The target was a bacterial UmuDC operon-like protein: MQQCRLYNGDLLVVDSAEKPRHGDIVVASVQGEFTVKRLLLTPRLTLQPMNASWSPIYPDPDELDIFGVVTHIIHRPREMY

The starting binder was a nanobody, numbered sequentially along its chain: QVQLVESGGGSVQAGGSLRLSCAASGSISSFKKMAWFRQAPGKGREGVAVIFKRAFYGDAVKGRFTISQDNAKNTLYLQMNSLKPEDTAMYYCAANKEFIVAVGGIDEAGFDYWGQGTQVTVSS

The predicted pose of the binder on its target:
């Protein structure tokens, strides 16, 4: 999977029925906090930031609630001005 | 088609509380997400709260407002506590059948179904 950056104002199309796989971008909650991260299942459960300058999160499986898998990212040029 | 109708707006003193209701003509369980937005005069429409499994809030209202949903009554609610004059706005109920989220906040572009609004006025 290639590196994917997200920008404020991007719209994410989310499939809540799809089973998350290793490398998917997911919409999730960790300890009640909404987050959009890359899911890594091996070698350990990891939420990898979409911006490489931030540290990964290693959640307990019981604390991770995945709402769905991001299938499309829509960049909105108007929001970039 | 599905219609959303807001009620419960009014005038209150700062520090007061209001509960807004949004009645749907169709089943609200058919929506993947529902939200409250607000618009003060001369300003853009601002996301207040969204519910799509769990509740999420804009920073300005976090800890003071609670979004909830009663499927038996087919109604979305917004409990607004500790109201401030800056909460004065027209409040809109919104919904969508697709699960679309925005990076950085609650964005109106993710919602296709809208009510006509209910006015909330908070006096100092």
């Amino acid at each position: 999977m290639q590196q994917c950056r997200l920008y404020n104002g991007d719209l994410l199309v989310v499939d809540s029925a799809e089973k998350p796989r290793h490398g998917d971008i997911v919409v999730a909650s960790v300890q009640g906090e909404f987050t959009v991260k890359r899911l890594l299942l091996t070698p350990r459960l990891t939420l990898q930031p979409m911006n490489a300058s931030w540290s990964p999160i290693y959640p307990d499986p019981d604390e991770l609630d995945i709402f769905g898998v991001v299938t499309h990212i829509i960049h909105r040029p108007r929001e970039m001005y | 088609q599905v219609q959303l109708v807001e009620s419960g707006g009014g005038s209150v003193q700062a520090g007061g509380s209001l509960r807004l209701s949004c009645a749907a003509s169709g089943s609200i369980s058919s929506f993947k997400k529902m939200a409250w937005f607000r618009q003060a005069p001369g300003k853009g429409r601002e996301g207040v709260a969204v519910i799509f499994k769990r509740a999420f809030y804009g920073d300005a209202v976090k800890g003071r407002f609670t979004i909830s949903q009663d499927n038996a009554k087919n109604t979305l609610y917004l409990q607004m506590n500790s109201l401030k004059p800056e909460d004065t706005a027209m409040y809109y109920c919104a919904a969508n059948k697709e699960f679309i989220v925005a990076v950085g906040g609650i964005d109106e572009a993710g919602f296709d179904y809208w009510g006509q609004g209910t006015q909330v006025t908070v006096s100092s």

All structures and binding effects described here are model predictions, not experimental findings.

## Step 1: I100F

The first change, I100F, replaced a CDR3 isoleucine that rested against the target's Leu11. It was expected to reduce affinity and was dropped. The variant could not be placed reliably on the target; a rigid aromatic ring may have suited this spot less well than a branched aliphatic chain.

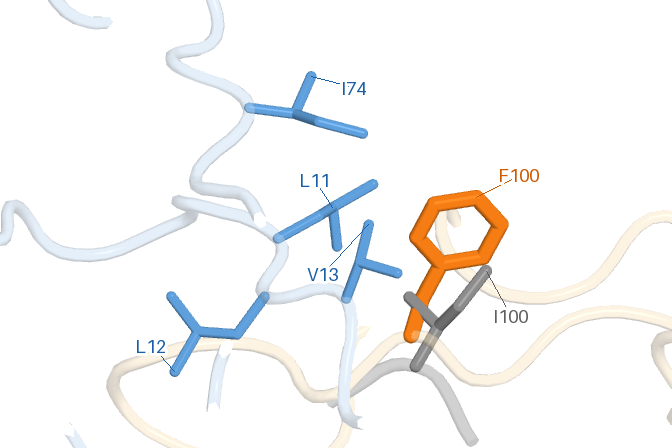
I100F near target Leu11, Leu12 and Val13, with the old side chain gray, the new one orange and target residues blue. Dashes in these pictures mark polar contacts in a single prediction; some don't hold up in repeat predictions, and the text doesn't count them.

## Step 2: F56V

In CDR2, F56V shrank a residue that lay against the target's Phe34 and Phe67. Predicted affinity fell, so the starting sequence remained the working design. No dependable pose emerged, but valine was plausibly too short to cover the target's aromatic rings.

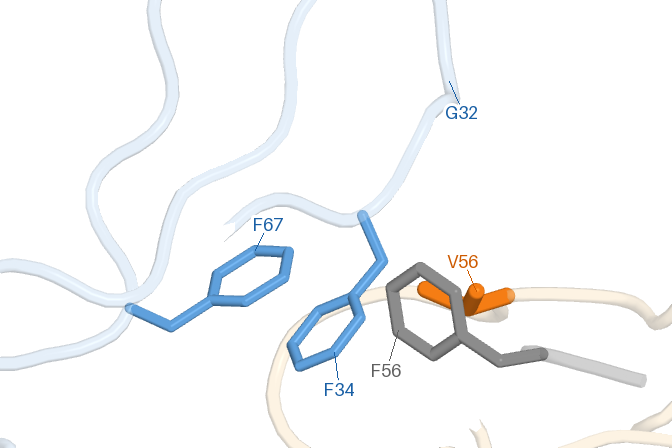
F56V beside target Phe34 and Phe67.

## Step 3: I100A and D107E

I100A trimmed the side chain touching target Leu11, while D107E lengthened the aspartate that formed a salt bridge with target Arg76. The pair was expected to reduce affinity and was discarded. Its binding geometry was uncertain, and either lost hydrophobic contact or a displaced carboxylate could have been responsible.

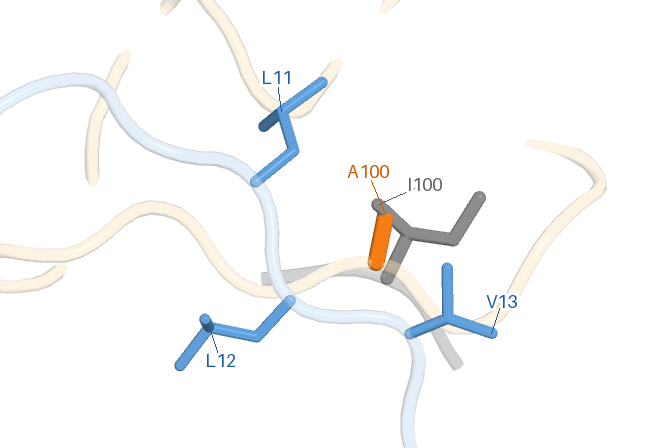
I100A with target Leu11, Leu12 and Val13.

## Step 4: K32S and A102V

K32S altered a CDR1 lysine that grazed target Ser16, and A102V enlarged an alanine in light contact with target Asp10 and Leu11. Affinity was expected to stay about the same, and neither change was kept.

The binder's Ser32 made no lasting contact, its Val102 settled against target Gly9 and Leu11, and its Val101 reached target Val14. The added packing brought no net predicted gain.

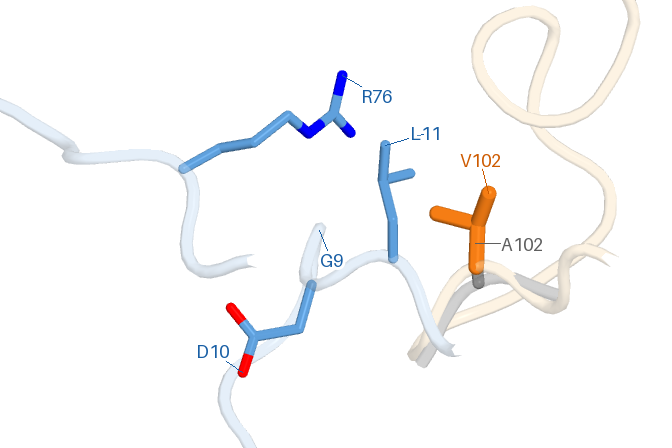
A102V among target Gly9, Asp10, Leu11 and Arg76.

## Step 5: F99W

F99W enlarged a CDR3 residue that made a backbone hydrogen bond with target Val14 and touched Val14, Ser16 and Phe67. The model pointed to reduced affinity, and phenylalanine stayed. Although the pose was unresolved, the larger indole may have been hard to accommodate while preserving the backbone pairing.

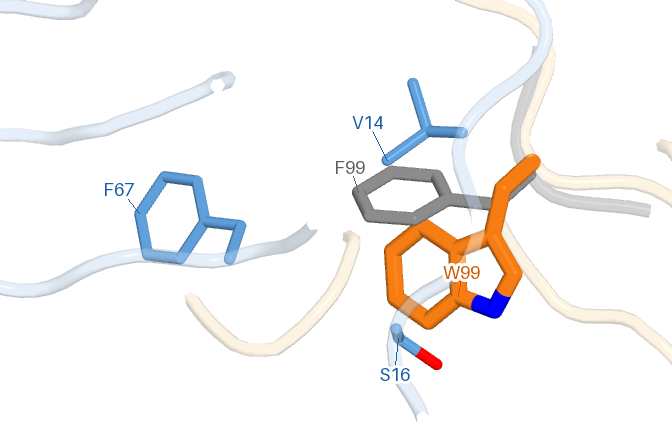
F99W near target Val14, Ser16 and Phe67.

## Step 6: K53R and A109L

K53R replaced a lysine lying against target Phe67, and A109L added bulk to an alanine touching target Leu11. Together they were expected to reduce affinity, so both were set aside. With no trustworthy pose and neither change tested alone, the cause remained open.

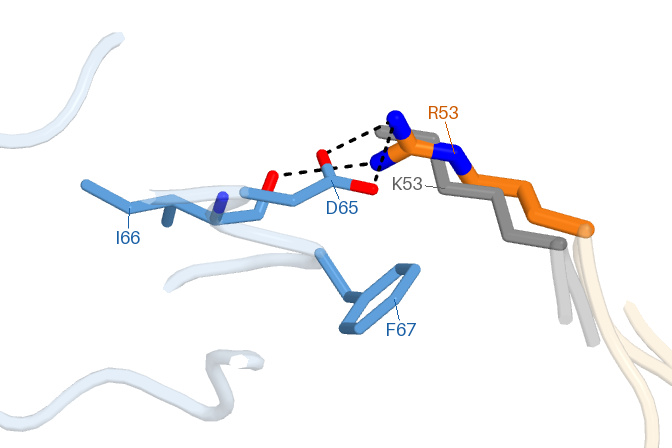
K53R beside target Asp65, Ile66 and Phe67.

## Step 7: R54I and F56I

R54I removed an arginine that formed a salt bridge with target Asp65 and leaned on Phe67. F56I replaced the ring contacting target Phe34 and Phe67. This combination was expected to enhance affinity and became the working design.

The binder's Ile54 now touched both target phenylalanines, while its Ile56 retained Phe34. Hydrophobic coverage of these rings apparently outweighed the salt bridge, which may have been worth little if exposed to water. Ile54 might also have compensated for a smaller residue at position 56, though the two effects were not separated.

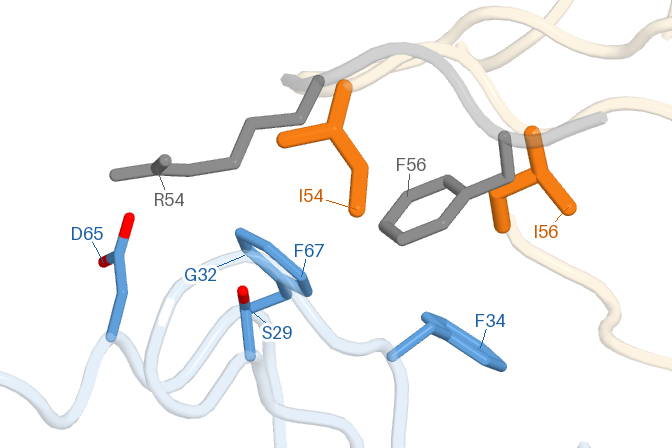
R54I and F56I with target Phe34, Asp65 and Phe67.

## Step 8: K53G

K53G removed the side chain of the binder lysine resting on target Phe67. A reduction in affinity was predicted, and lysine was retained. Gly53 only brushed the ring, suggesting that lysine's hydrocarbon stem had supplied useful packing. Glycine may also have loosened the loop.

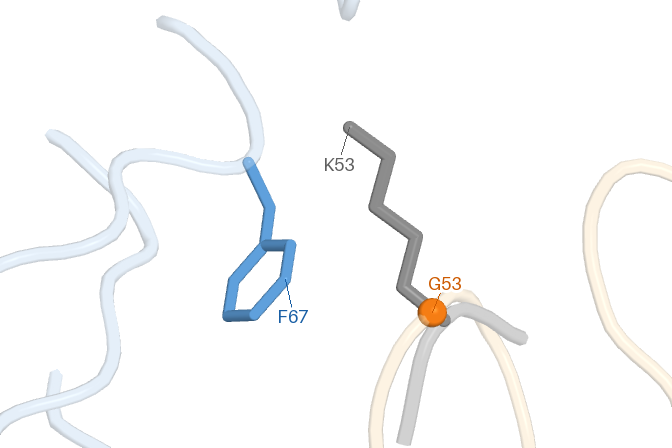
K53G next to target Phe67.

## Step 9: E98F

E98F replaced a CDR3 glutamate that had no persistent contact with the target. It was expected to reduce affinity sharply and was rejected. The variant had no well-defined pose, and the contacts did not explain the loss. Glutamate may have helped shape the binder's own loop.

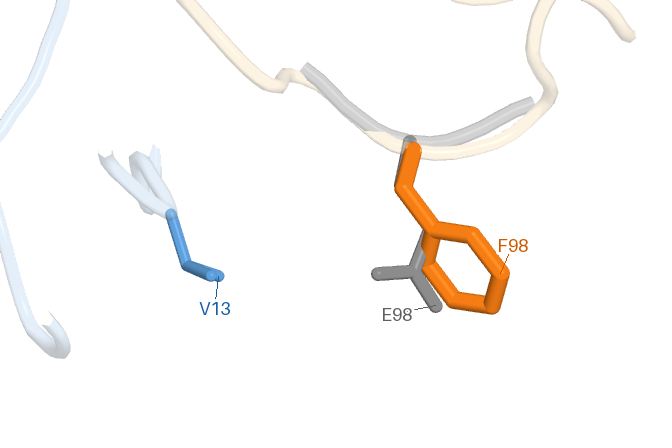
E98F near target Val13.

## Step 10: I56Y and F99K

I56Y put a ring in place of the isoleucine touching target Phe34. F99K introduced a charge where phenylalanine contacted target Val14 through both backbone and side chain. Predicted affinity dropped steeply, leaving the working design unchanged.

The model could not settle on a complex. Burying lysine beside a hydrophobic residue would be costly, but tyrosine could also have contributed.

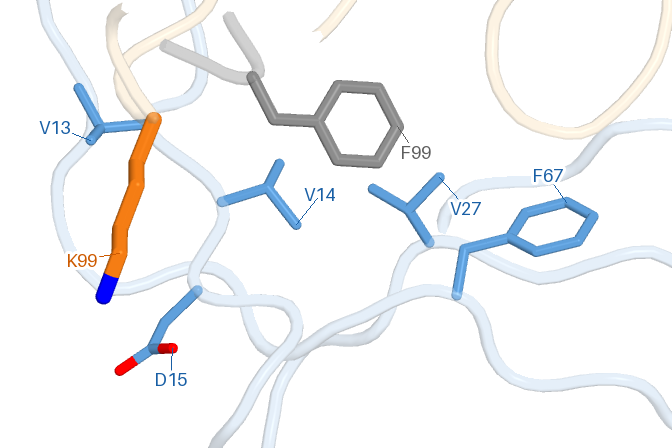
F99K, laid onto the earlier design's pose, near target Val14, Val27 and Phe67.

## Step 11: I56L and F99Y

I56L shifted the branch point of the side chain against target Phe34, and F99Y added a hydroxyl to the ring against target Val14. These changes were expected to reduce affinity and were not carried forward. The pose was again uncertain; either the altered shape or the added polarity might have disturbed a close hydrophobic fit.

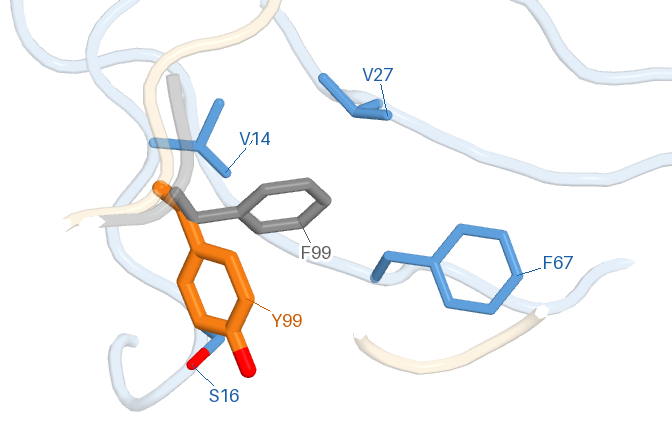
F99Y with target Val14, Ser16, Val27 and Phe67.

## Step 12: I54F and V103H

I54F enlarged the residue touching target Phe34 and Phe67. V103H replaced a valine nestled among target Leu6, Tyr7, Asn8, Asp10 and Leu12, with backbone hydrogen bonds to Gly9 and Asp10. A large reduction in affinity was expected, and both changes were abandoned.

No convincing pose was found. Histidine may have been too large and polar for valine's niche, although its effect could not be separated from that of I54F.

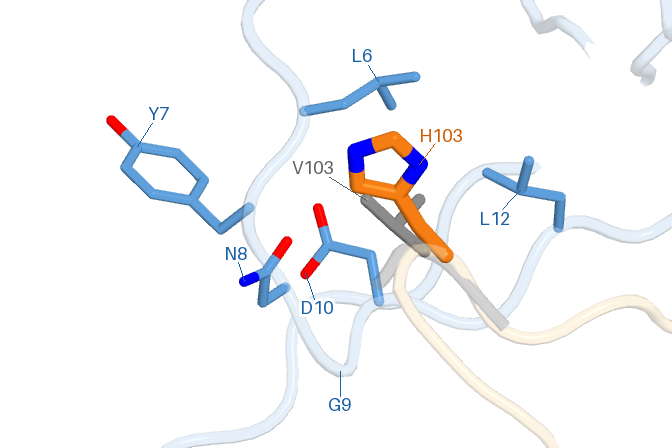
V103H among target Leu6, Tyr7, Asn8, Gly9, Asp10 and Leu12.

## Step 13: E98V and V103Q

E98V changed the glutamate that lacked stable target contacts, and V103Q put an amide into the niche by target Leu6 and Leu12. The variant was expected to reduce affinity greatly and was dropped. Its placement was unreliable. Each position had already featured in a large predicted loss, so either change could have been at fault.

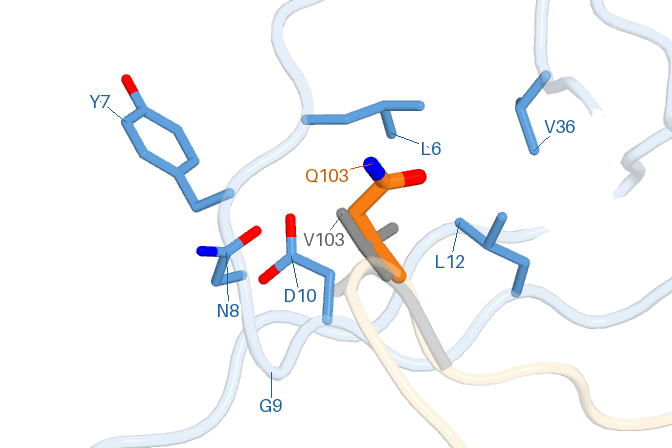
V103Q near target Leu6, Tyr7, Leu12 and Val36.

## Step 14: E98D and A109L

E98D shortened the same glutamate while keeping its charge, and A109L enlarged the alanine near target Leu11. Computed affinity was much reduced, so the working design stood.

The complex was too uncertain to interpret. Every replacement of binder Glu98 had accompanied a large loss, consistent with a structural role, but A109L had also appeared in an unfavorable pair.

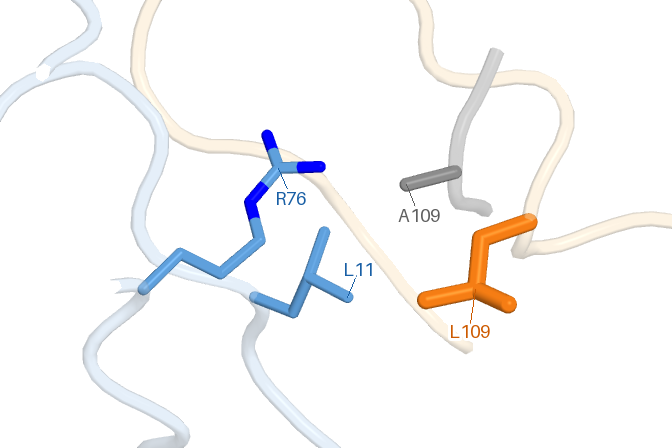
A109L beside target Leu11 and Arg76.

## Step 15: F99L and V101I

F99L replaced the ring against target Val14. V101I extended a valine that touched target Phe34 and made a backbone hydrogen bond with Leu12. The two were expected to enhance affinity, and both entered the working design.

Both residues kept their backbone bonds. Leu99 still touched target Val14, and Ile101 contacted Val14 as well as Phe34, while the binder's Ala109 drew back from target Leu11. Trimming one side chain and extending its neighbor may have filled this hydrophobic surface more evenly.

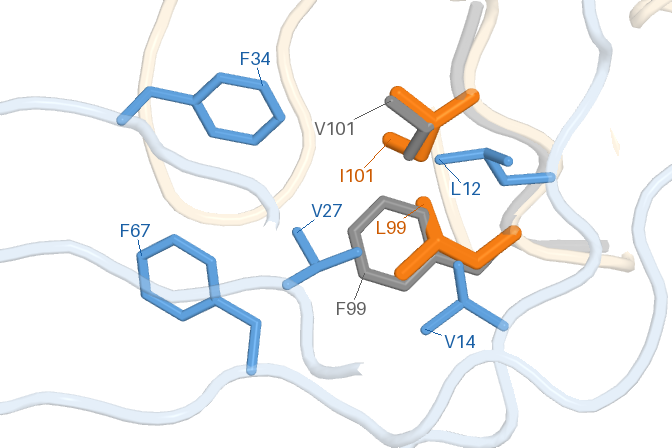
V101I and F99L with target Leu12, Val14, Val27, Phe34 and Phe67.

## Step 16: K53R and A102K

K53R again replaced the lysine on target Phe67, now with A102K at the alanine that skimmed target Asp10 and Leu11. The prediction was for reduced affinity, and neither change was adopted.

Arg53 kept the Phe67 contact and gained a salt bridge with target Asp65. Lys102 lay against target Gly9 and Leu11 but brought its positive charge close to Arg76. That repulsion may have outweighed the new bridge, though K53R itself was never shown to be harmless.

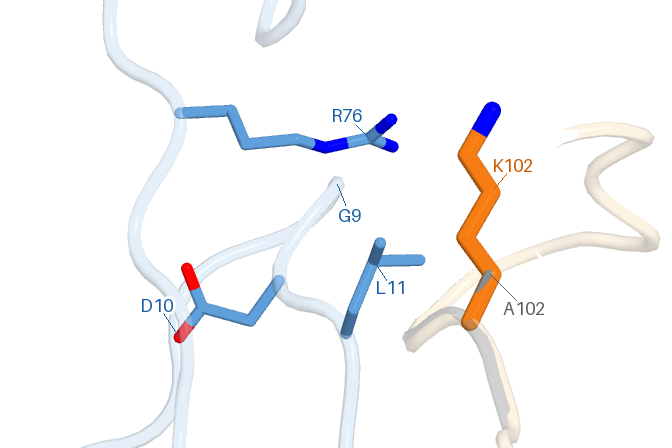
A102K near target Gly9, Asp10, Leu11 and Arg76.

## Step 17: D107N

D107N neutralized the binder aspartate paired with target Arg76. On its own, this was expected to reduce affinity, so aspartate stayed. Asn107 made only a glancing contact with the arginine. Because the two side chains are similar in size, the loss most likely came from removing the charge.

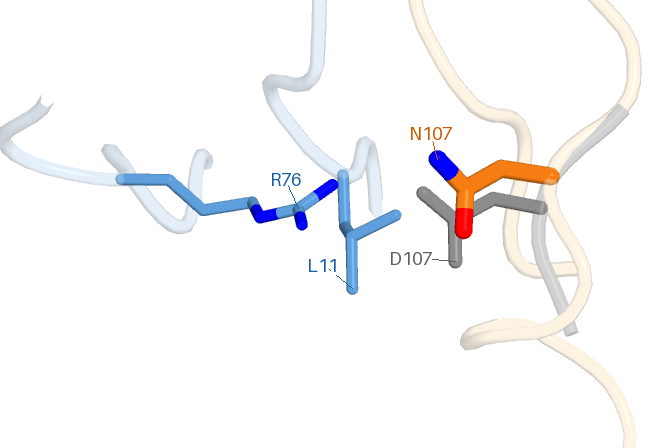
D107N beside target Leu11 and Arg76.

## Step 18: A109K

A109K replaced an alanine that by now only lightly touched target Leu11 and Arg76. Predicted affinity fell a long way, and the change was rejected. Lys109 placed a positive charge near target Arg76, whose salt bridge with binder Asp107 disappeared. Repulsion and the broken bridge probably compounded each other.

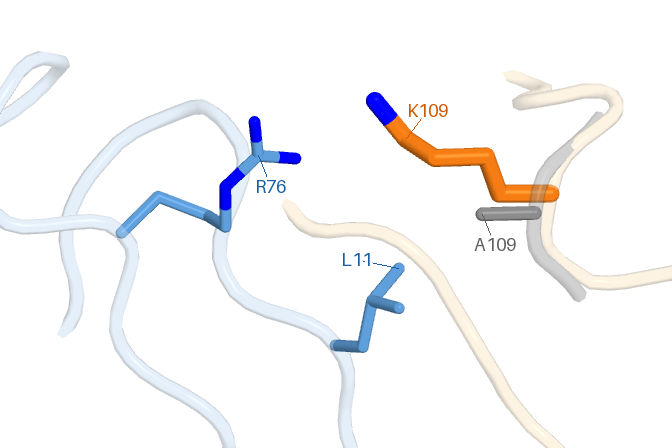
A109K with target Leu11 and Arg76.

## Step 19: G105R

G105R added a long, charged side chain at a CDR3 glycine with no sustained target contact. It was expected to enhance affinity and joined the working design.

Arg105 formed a salt bridge with target Glu79 and a hydrogen bond to its backbone. These apparently outweighed two like-charge approaches, between Arg105 and target Arg76 and between binder Asp107 and target Glu79. Unlike the lysines tried nearby, this arginine found an acidic partner.

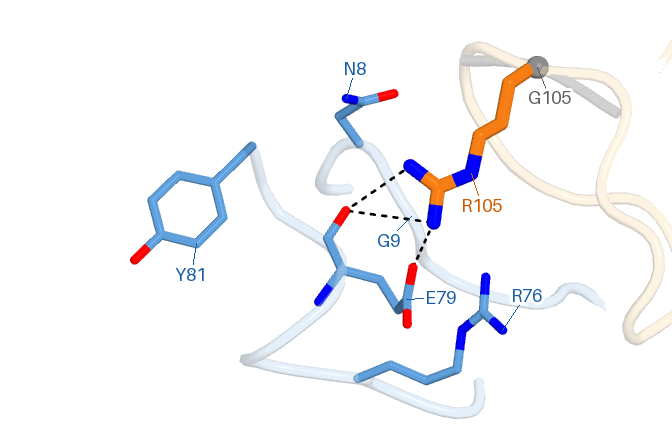
G105R near target Arg76, Glu79 and Tyr81.

## The final design

The best design carried R54I, F56I, F99L, V101I and G105R: QVQLVESGGGSVQAGGSLRLSCAASGSISSFKKMAWFRQAPGKGREGVAVIFKIAIYGDAVKGRFTISQDNAKNTLYLQMNSLKPEDTAMYYCAANKELIIAVGRIDEAGFDYWGQGTQVTVSS

It was expected to have much higher affinity than the starting nanobody, although its interface was modelled with only moderate confidence.

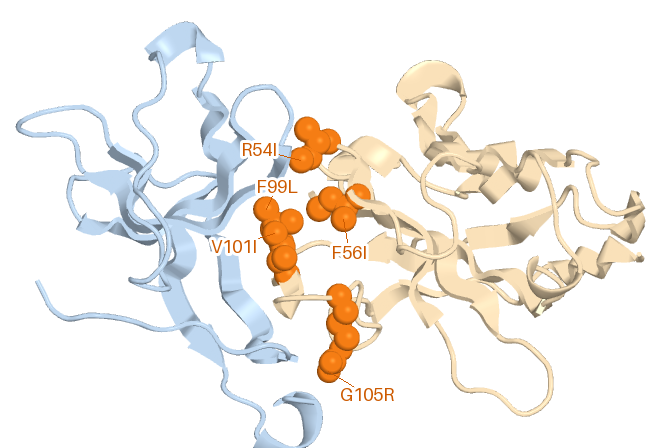
The final complex, with the target pale blue, the binder pale orange and side chains that differ from the start as orange spheres.

The predictions favored a CDR3 whose backbone paired with target Gly9, Asp10, Leu12 and Val14 through binder positions 99, 101 and 103. Aliphatic side chains suited this stretch: Leu99 against target Val14, Ile100 against Leu11, Ile101 against Val27 and Phe34, and compact Val103 by Leu6 and Leu12. In CDR2, the binder's Phe52, Ile54, Ile56 and the stem of Lys53 covered the target's Phe34 and Phe67. Charges were favored where they had partners, with binder Asp107 facing target Arg76 and binder Arg105 facing target Glu79.

The predictions argued against replacing binder Glu98, stripping the side chain from position 53, or putting a larger ring at 99 or phenylalanine at 100. Polar replacements at 99 and 103 also fared poorly, though only in combinations. Near target Arg76, the things to avoid were losing the binder's negative charge and adding a positive one without an acidic partner.